Antibody Fv Design Against TonB: Reading an Interface Edit by Edit

The target is the energy transducer TonB from Caulobacteraceae: MKKPGAGELARYYPESAMRRGVPGGATLNCIVAANGSVGGCVVVAESPAGEGFGPAALKLARYFRLNPQLENGQTVDGASVRIPIRFSLGE
The starting binder is an antibody Fv, with heavy-chain residues marked H: and light-chain residues L:, each chain numbered sequentially: VH: EVKLVESGGGLGQPGGSLRLSCATSGFTLRRSNMNWARQPPGKALEWLGFIASASFGSTTEYSASVKGRFTISRDNSQGILYLQMNTLRAEDSATYYCAREYLKTIDYWGQGTSVTVSS VL: DVLMTQTPLSLPVSLGDQASISCRFSQSFLFEDDDNFFEWYLQKSGQSPKLLIYKGSNRASGVPDRFSGSGSGTDFTLKISRVEAEDLGVYYCFQSFEFPFTFGGGTKLEIK

The two are predicted to dock like this:
Amino acid sequence: MKKPGAGELARYYPESAMRRGVPGGATLNCIVAANGSVGGCVVVAESPAGEGFGPAALKLARYFRLNPQLENGQTVDGASVRIPIRFSLGE
Amino acid sequence: EVKLVESGGGLGQPGGSLRLSCATSGFTLRRSNMNWARQPPGKALEWLGFIASASFGSTTEYSASVKGRFTISRDNSQGILYLQMNTLRAEDSATYYCAREYLKTIDYWGQGTSVTVSS
Amino acid sequence: DVLMTQTPLSLPVSLGDQASISCRFSQSFLFEDDDNFFEWYLQKSGQSPKLLIYKGSNRASGVPDRFSGSGSGTDFTLKISRVEAEDLGVYYCFQSFEFPFTFGGGTKLEIK
């Protein structure tokens, strides 16, 4: 439903990686609440390591609004989701 | 010393166009995120849009009130930020400001340029 | 979109009074306590806005210590411990946490 746009990605790009022109990303594992928000996120992958993309992706989690899953007509609270987040330059 | 100077305001016609300029100095425009805002006479400030540094392909974001009608661009070699205002409406009458973002904070504003759209 | 409510809209004071201005958000769970992209600006009559407080509580360069910002989550407050004539004007809160960025409606600080 809603995800960070190019402007948010630009604002949260790790400064050292941006200065050196290094693209990258991270994958989060998050819990989706019944209202569509995400929380309890952990970094499950980061590439390249040590450039700050994991911490940056964690800050971006606040900008997600996912549709809650429905099972038997009820919203699912606490569902686990993987969210890949990519940071690129020069677009 | 950061300096921002808007120009190009004046009288516009409904449905017409104006282009505002923001001359920048004291920082590297190409590497900066920039914003436009406006203030109708006697009313509150309104954020209009954002343009990212050239490192992010100068991607833009707009408020709903101007999206599709206004375009932010810049000339990094001359250090000039632009606001192209198309399909002008009476409610676009305002003082227009450019503003710099530094460390995710809008820290400097220009002096503003006045736009009046006659109905 | 983030909805912000700034109160009061008008704040008449006598010089030397303490003044307090409030800004509240419609949503709280998206904002990190340690990454407040929230500012206070002062706009004096006939002038452009000037940054007073950034990231919720940090005074901008040259801003006197009688100005203080506080708050987190959904509620932010600007306080002026002793109002001086140079403090008169319109105060705006501003969030740059989520596009579209938004200003509060403004608070006019004026002599009663």
All structures and outcomes here were computed, not measured: they are predictions that rest on a model's own scoring of the interface.

Step 1 made three edits to the starting design, our first parent: H:asparagine 33 to histidine in CDR-H1, and L:aspartate 35 to proline and L:phenylalanine 37 to glutamate in CDR-L1. H:Asn33 made only slight contact with target Arg11. L:Asp35 packed against target Lys59 and formed a salt bridge with it, and L:Phe37 packed against target Tyr12. What followed for binding was a large predicted enhancement, and all three edits were carried forward. H:His33 now packed against target Ala10, and L:Pro35 only grazed target Arg62. L:Glu37 hydrogen-bonded to target Tyr12 and formed a salt bridge with target Arg62. Nearby, the side chain of L:Glu32 gained a hydrogen bond to the backbone of target Gly40. A likely contributor was the new acid facing a basic residue, though the three edits were not separated.

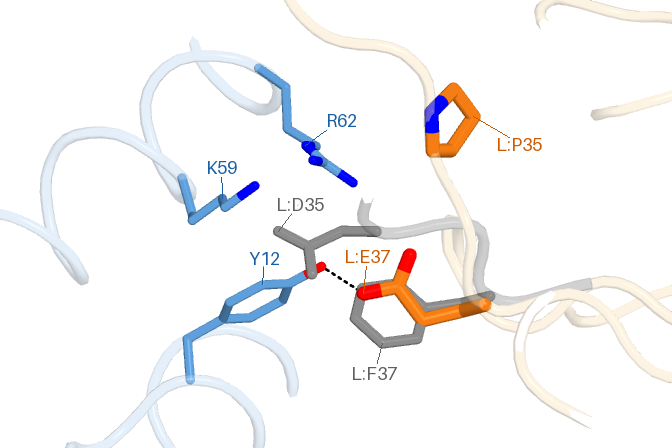
L:phenylalanine 37 to glutamate and L:aspartate 35 to proline, with the old side chains gray, the new ones orange and target Tyr12, Lys59 and Arg62 blue. Throughout, dashed lines are the polar contacts of just the one model drawn; the discussion ignores those that don't recur across predictions.

Step 2 edited H:leucine 103 to glutamine in CDR-H3, L:aspartate 33 to arginine in CDR-L1 and L:phenylalanine 99 to aspartate in CDR-L3. In the parent, H:Leu103 packed against target Glu15, L:Asp33 sat at the edge of target Arg62, and L:Phe99 lay against target Gly7, Glu8 and Arg11. Together the edits were predicted to render the binder far less sticky toward the target, so the parent stayed. The model gave no reliable placement for the variant, which leaves no new contacts to read. One inference is that aspartate was too small and polar to replace the packing of L:Phe99, but any of the three edits could have contributed.

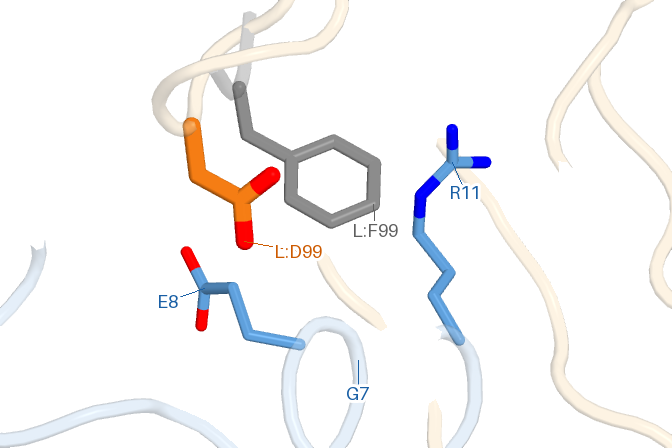
L:phenylalanine 99 to aspartate, drawn with target Gly7, Glu8 and Arg11.

Step 3 edited H:phenylalanine 56 to leucine in CDR-H2 and L:serine 96 to threonine in CDR-L3. H:Phe56 packed against target Ala10, Tyr13, Met18 and Leu89. L:Ser96 hydrogen-bonded to target Arg11 through both its backbone and its side chain. If we introduced this pair, what we would see was predicted to be steady binding, and the parent was kept. H:Leu56 held Ala10, Tyr13 and Met18 but let go of Leu89, while L:Thr96 kept only the backbone hydrogen bond. L:Glu32 also lost its contacts with target Gly39 and Gly40. Leucine is nonpolar too, which probably preserved most of the packing at position 56.

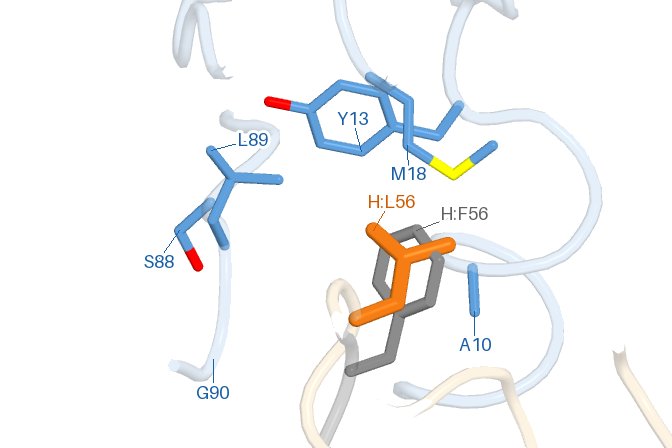
H:phenylalanine 56 to leucine, drawn with target Ala10, Tyr13, Met18, Ser88, Leu89 and Gly90.

Step 4 made a single edit, L:phenylalanine 101 to arginine in CDR-L3. The phenylalanine packed against target Arg11. What followed for binding was a large predicted impairment, and the parent stood. The variant could not be placed dependably against the target. Arginine gave up the aromatic ring and brought a positive charge toward another arginine, a plausible reason for the drop.

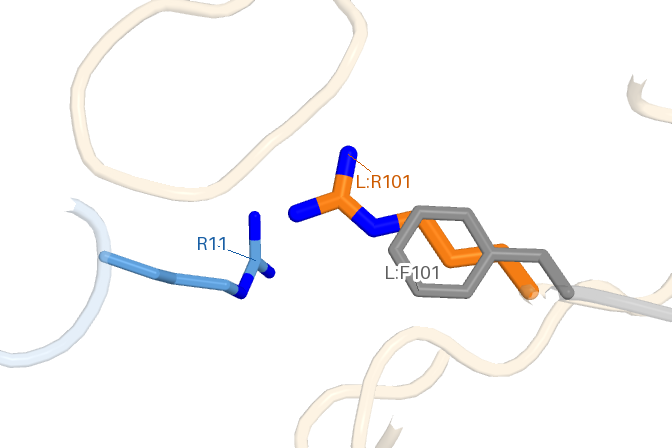
L:phenylalanine 101 to arginine, drawn with target Arg11.

Step 5 edited H:histidine 33 to valine in CDR-H1, H:phenylalanine 56 to tyrosine in CDR-H2 and L:phenylalanine 101 to glutamine in CDR-L3. H:His33 packed against target Ala10, H:Phe56 covered target Ala10, Tyr13, Met18 and Leu89, and L:Phe101 lay on target Arg11. The trio was predicted to make the binder far less sticky toward the target, and it was not adopted. Again there was no trustworthy pose to examine. Glutamine lacks the aromatic ring of L:Phe101, which may have mattered, but the blame cannot be divided among the three.

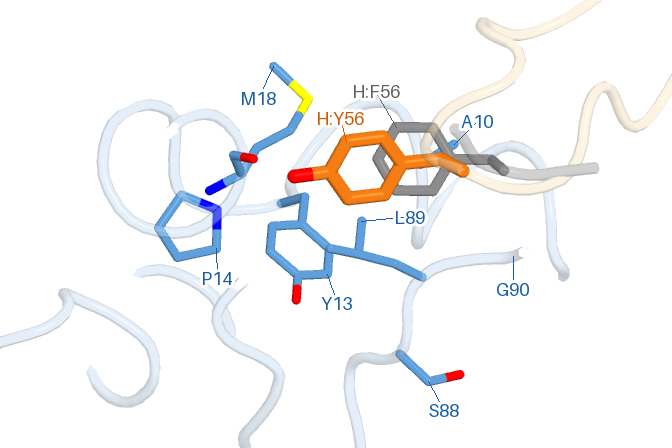
H:phenylalanine 56 to tyrosine, with the variant laid onto the earlier design's pose and target Ala10, Tyr13, Pro14, Met18, Ser88, Leu89 and Gly90 drawn.

Step 6 tested H:phenylalanine 56 to leucine alone. The parent's phenylalanine still packed against target Ala10, Tyr13, Met18 and Leu89. If we introduced this edit, what we would see was steady binding, by prediction, so the parent did not change. H:Leu56 again kept all of those contacts except Leu89. On the light chain, L:Glu32 lost its contacts with target Gly39 and Gly40, and L:Glu37 lost its hydrogen bond to target Tyr12. The likely reading is that this pocket accepts a nonpolar side chain with or without a ring.

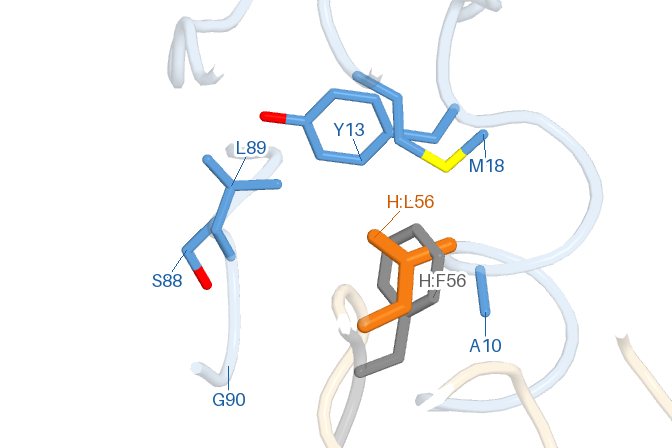
H:phenylalanine 56 to leucine as a single edit, drawn with target Ala10, Tyr13, Met18, Ser88, Leu89 and Gly90.

Step 7 edited H:leucine 103 to arginine in CDR-H3 and L:phenylalanine 31 to tyrosine in CDR-L1. H:Leu103 packed against target Glu15, and L:Phe31 packed against target Arg62. What followed for binding was a plain predicted enhancement, and both edits joined the parent. H:Arg103 formed a salt bridge with target Glu15, while L:Tyr31 kept its packing on Arg62. Pairing opposite charges at Glu15 probably helped, although the share due to L:Tyr31 is unknown.

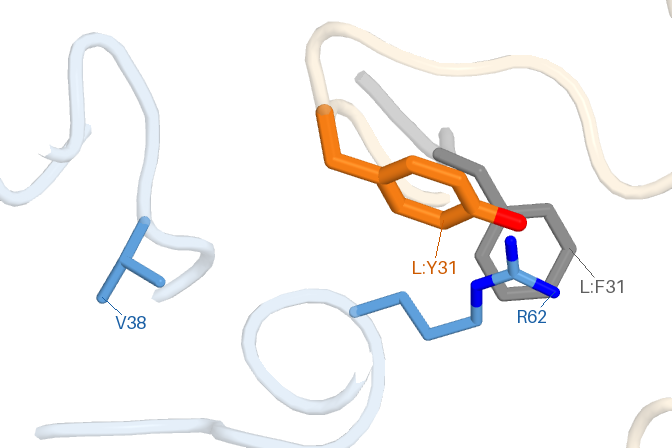
L:phenylalanine 31 to tyrosine, drawn with target Val38 and Arg62.

Step 8 edited H:glutamate 101 to glycine and H:lysine 104 to arginine, both in CDR-H3, and L:leucine 30 to asparagine in CDR-L1. H:Glu101 formed a salt bridge with target Arg11. H:Lys104 made a backbone hydrogen bond to Arg11 and packed against Arg11 and Tyr12, while L:Leu30 had only slight contact with target Asn35, Ser37, Val38 and Arg65. The edits were predicted to render the binder much less sticky toward the target, and the parent remained. No interface was modelled well enough to compare. Glycine has no charge to offer Arg11, which may explain part of the loss.

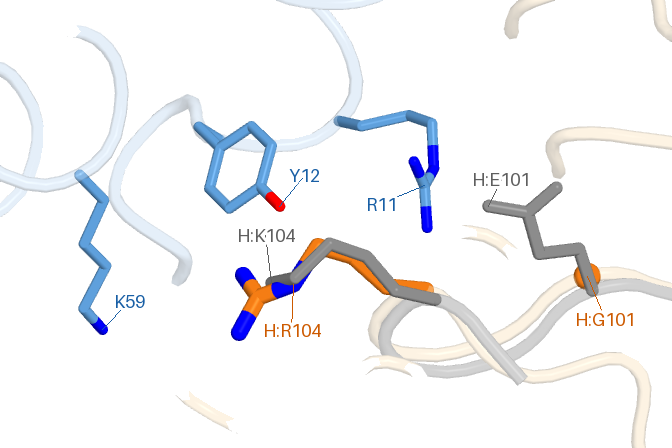
H:lysine 104 to arginine and H:glutamate 101 to glycine, drawn with target Arg11, Tyr12 and Lys59.

Step 9 edited H:glutamate 101 to aspartate in CDR-H3 and L:serine 96 to threonine in CDR-L3. H:Glu101 held its salt bridge with target Arg11, and L:Ser96 reached the same arginine with backbone and side-chain hydrogen bonds. If we introduced these two edits, what we would see was predicted to be looser binding, and the parent was retained. H:Asp101 still formed the salt bridge, while L:Thr96 kept only its backbone hydrogen bond. The shorter acid may pair less favorably, but the contacts explain the result only in part.

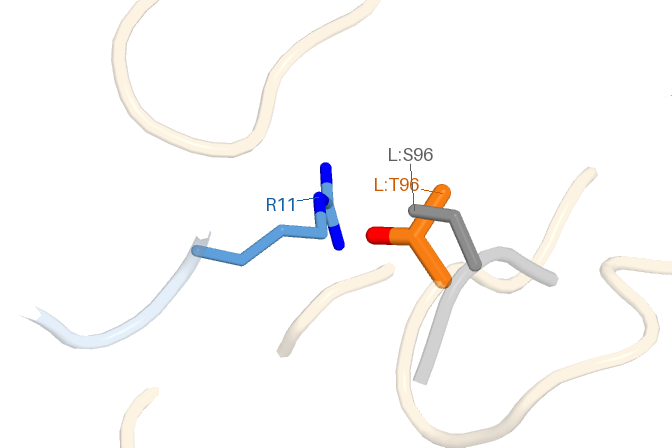
L:serine 96 to threonine, drawn with target Arg11.

Step 10 tested L:phenylalanine 99 to leucine in CDR-L3, on its own. The phenylalanine packed against target Gly7, Glu8 and Arg11. What followed for binding was a large predicted impairment, and the edit was dropped. The model found no pose it could support. Since leucine is also nonpolar, the missing aromatic ring is the likeliest reason.

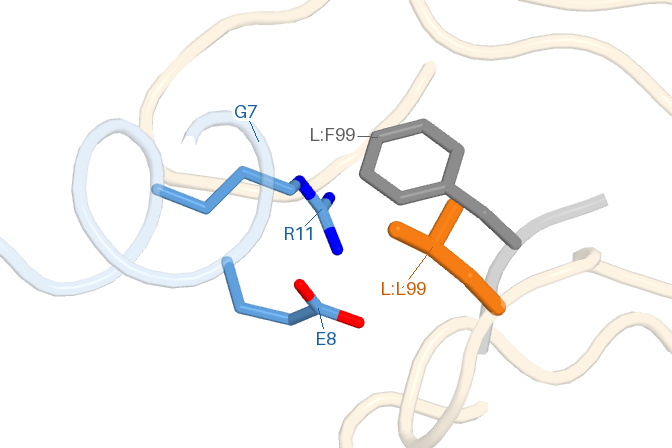
L:phenylalanine 99 to leucine, drawn with target Gly7, Glu8 and Arg11.

Step 11 made one edit in CDR-H1, H:arginine 31 to tyrosine. The arginine had no lasting contact with the target. The edit was predicted to render the binder plainly stickier toward the target, and it was carried forward. H:Tyr31 packed against target Met18 and Arg19. H:His33 gained a side-chain hydrogen bond to the backbone of target Ala10 and packing against Arg11. On the light chain, a salt bridge to target Arg62 passed from L:Glu37 to L:Asp34, and L:Ser96 lost its side-chain hydrogen bond to Arg11. An uncharged aromatic ring probably suits the surface near Met18 and Arg19 better than another positive charge.

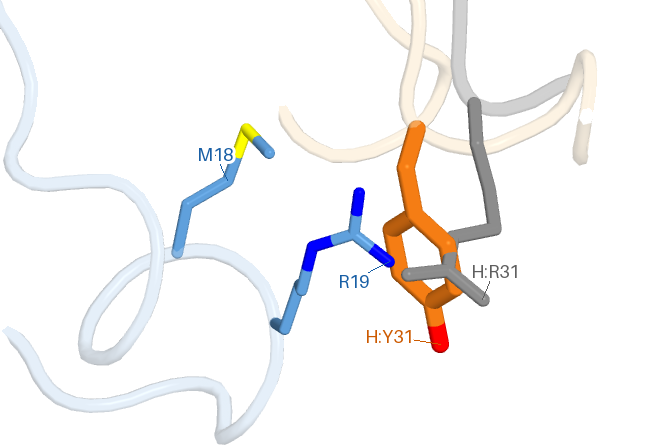
H:arginine 31 to tyrosine, drawn with target Met18 and Arg19.

Step 12 edited H:serine 32 to isoleucine in CDR-H1, and L:serine 96 to threonine and L:phenylalanine 97 to glutamate in CDR-L3. H:Ser32 had no lasting target contact, and L:Ser96 made a backbone hydrogen bond to target Arg11. L:Phe97 packed against target Arg62 and Tyr63 and made a backbone hydrogen bond to Tyr63. If we introduced all three, what we would see was looser binding, as modelled, so the parent held. H:Ile32 gained nothing, and both backbone hydrogen bonds survived. L:Glu97 exchanged its packing for a salt bridge with Arg62. That exchange may have been a poor one, but the edits were not isolated.

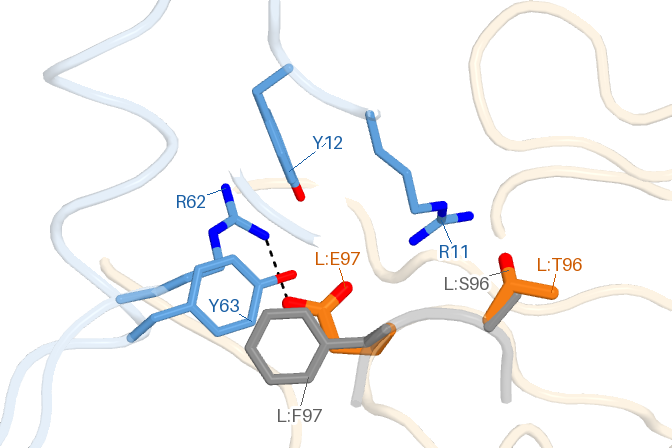
L:phenylalanine 97 to glutamate and L:serine 96 to threonine, drawn with target Arg11, Tyr12, Arg62 and Tyr63.

Step 13 edited L:phenylalanine 101 to tryptophan in CDR-L3. The phenylalanine packed against target Arg11. What followed for binding was a plain predicted impairment, and the parent was unchanged. L:Trp101 still packed against Arg11, and L:Ser96 regained its side-chain hydrogen bond there. However, H:His33 lost its packing on Arg11, H:Arg103 its salt bridge with target Glu15, and L:Phe97 its packing on target Tyr63. The larger ring may have disturbed its neighbors.

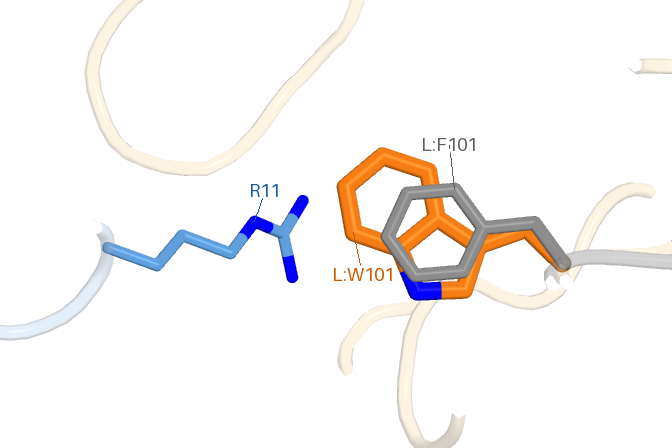
L:phenylalanine 101 to tryptophan, drawn with target Arg11.

Step 14 edited H:alanine 54 to proline in CDR-H2 and L:phenylalanine 97 to glutamate in CDR-L3. H:Ala54 lightly touched target Glu91, and L:Phe97 packed against target Arg62 and Tyr63, with a backbone hydrogen bond to Tyr63. Together they were predicted to leave the binder far less sticky toward the target, and neither was kept. H:Pro54 lightly touched target Gly90 and Glu91. L:Glu97 formed a salt bridge with Arg62 and kept the backbone hydrogen bond. These contacts do not account for so large a drop.

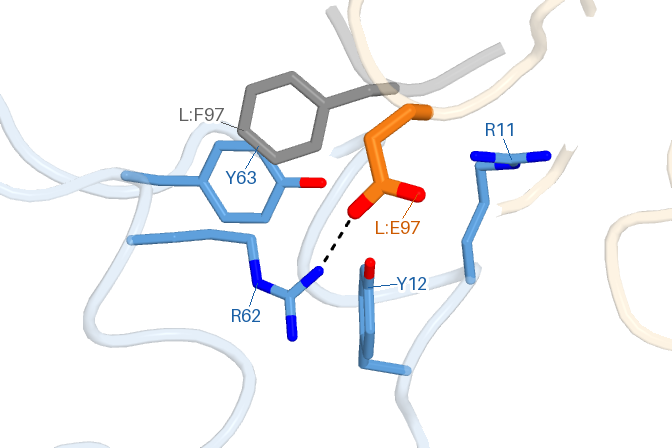
L:phenylalanine 97 to glutamate, drawn with target Arg11, Tyr12, Arg62 and Tyr63.

Step 15 edited H:lysine 104 to glutamate in CDR-H3, L:proline 35 to glycine in CDR-L1 and L:phenylalanine 99 to isoleucine in CDR-L3. H:Lys104 made a backbone hydrogen bond to target Arg11 and packed against Arg11 and Tyr12. L:Pro35 only brushed target Arg62, and L:Phe99 packed against target Gly7, Glu8 and Arg11. If we introduced this trio, what we would see was predicted to be looser binding, and the parent survived. H:Glu104 kept the contacts of the lysine, L:Gly35 had none that lasted, and L:Ile99 merely skimmed Glu8. Losing the aromatic packing at L:99 is a reasonable suspect, though not an isolated one.

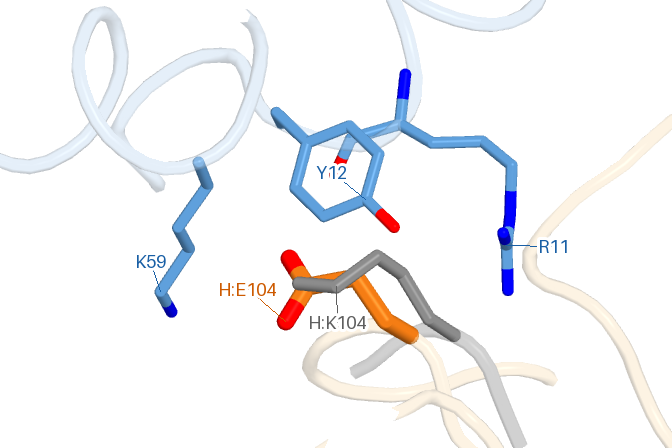
H:lysine 104 to glutamate, drawn with target Arg11, Tyr12 and Lys59.

Step 16 edited H:phenylalanine 50 to arginine in CDR-H2, H:glutamate 101 to tyrosine in CDR-H3 and L:glutamate 32 to glycine in CDR-L1. H:Phe50 packed against target Arg11, H:Glu101 formed a salt bridge with the same residue, and the side chain of L:Glu32 hydrogen-bonded to the backbone of target Gly40. What followed for binding was a large predicted impairment, and the parent stayed as it was. The variant had no dependable pose. Adding a positive charge near Arg11 while removing a negative one is a likely problem, but the edits were tested only together.

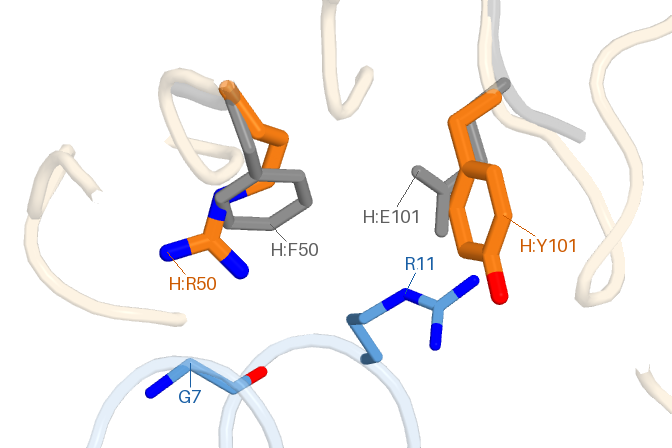
H:phenylalanine 50 to arginine and H:glutamate 101 to tyrosine, with the variant laid onto the earlier design's pose and target Gly7 and Arg11 drawn.

The overall best was therefore the parent from step 11, predicted to bind far better than the starting design. It carries H:Tyr31, H:His33, H:Arg103, L:Tyr31, L:Pro35 and L:Glu37: VH: EVKLVESGGGLGQPGGSLRLSCATSGFTLRYSHMNWARQPPGKALEWLGFIASASFGSTTEYSASVKGRFTISRDNSQGILYLQMNTLRAEDSATYYCAREYRKTIDYWGQGTSVTVSS VL: DVLMTQTPLSLPVSLGDQASISCRFSQSFLYEDDPNEFEWYLQKSGQSPKLLIYKGSNRASGVPDRFSGSGSGTDFTLKISRVEAEDLGVYYCFQSFEFPFTFGGGTKLEIK

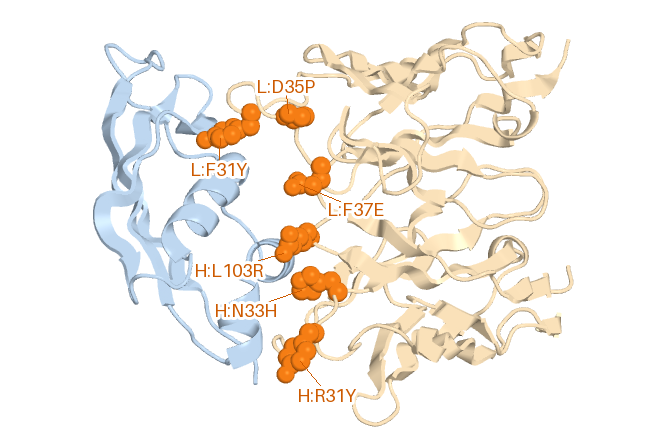
The whole final complex, with the target pale blue, the binder pale orange and the side chains that differ from the start shown as orange spheres.

What does this target want from a binder? The predictions favor building around target Arg11, with aromatic packing from H:Phe50, L:Phe99 and L:Phe101 and an acid at H:101. Position L:99 should stay phenylalanine: leucine alone failed badly, and aspartate and isoleucine fared poorly in combinations. L:101 also favors phenylalanine, since arginine and tryptophan each lost ground alone. At H:101, glutamate is the safest choice, though its replacements were never tested singly.

Around this center, H:56 needs a nonpolar side chain, and phenylalanine and leucine served about equally. H:31 favors tyrosine against Met18 and Arg19. Arginine at H:103 suits Glu15, and acids in CDR-L1 suit Arg62, but both ideas rest on edits made in groups. L:97 is better left as phenylalanine, because glutamate accompanied a loss both times despite its salt bridge. Above all, the predictions advise against placing positive charge beside Arg11, or trading aromatic packing there for a smaller or more polar side chain.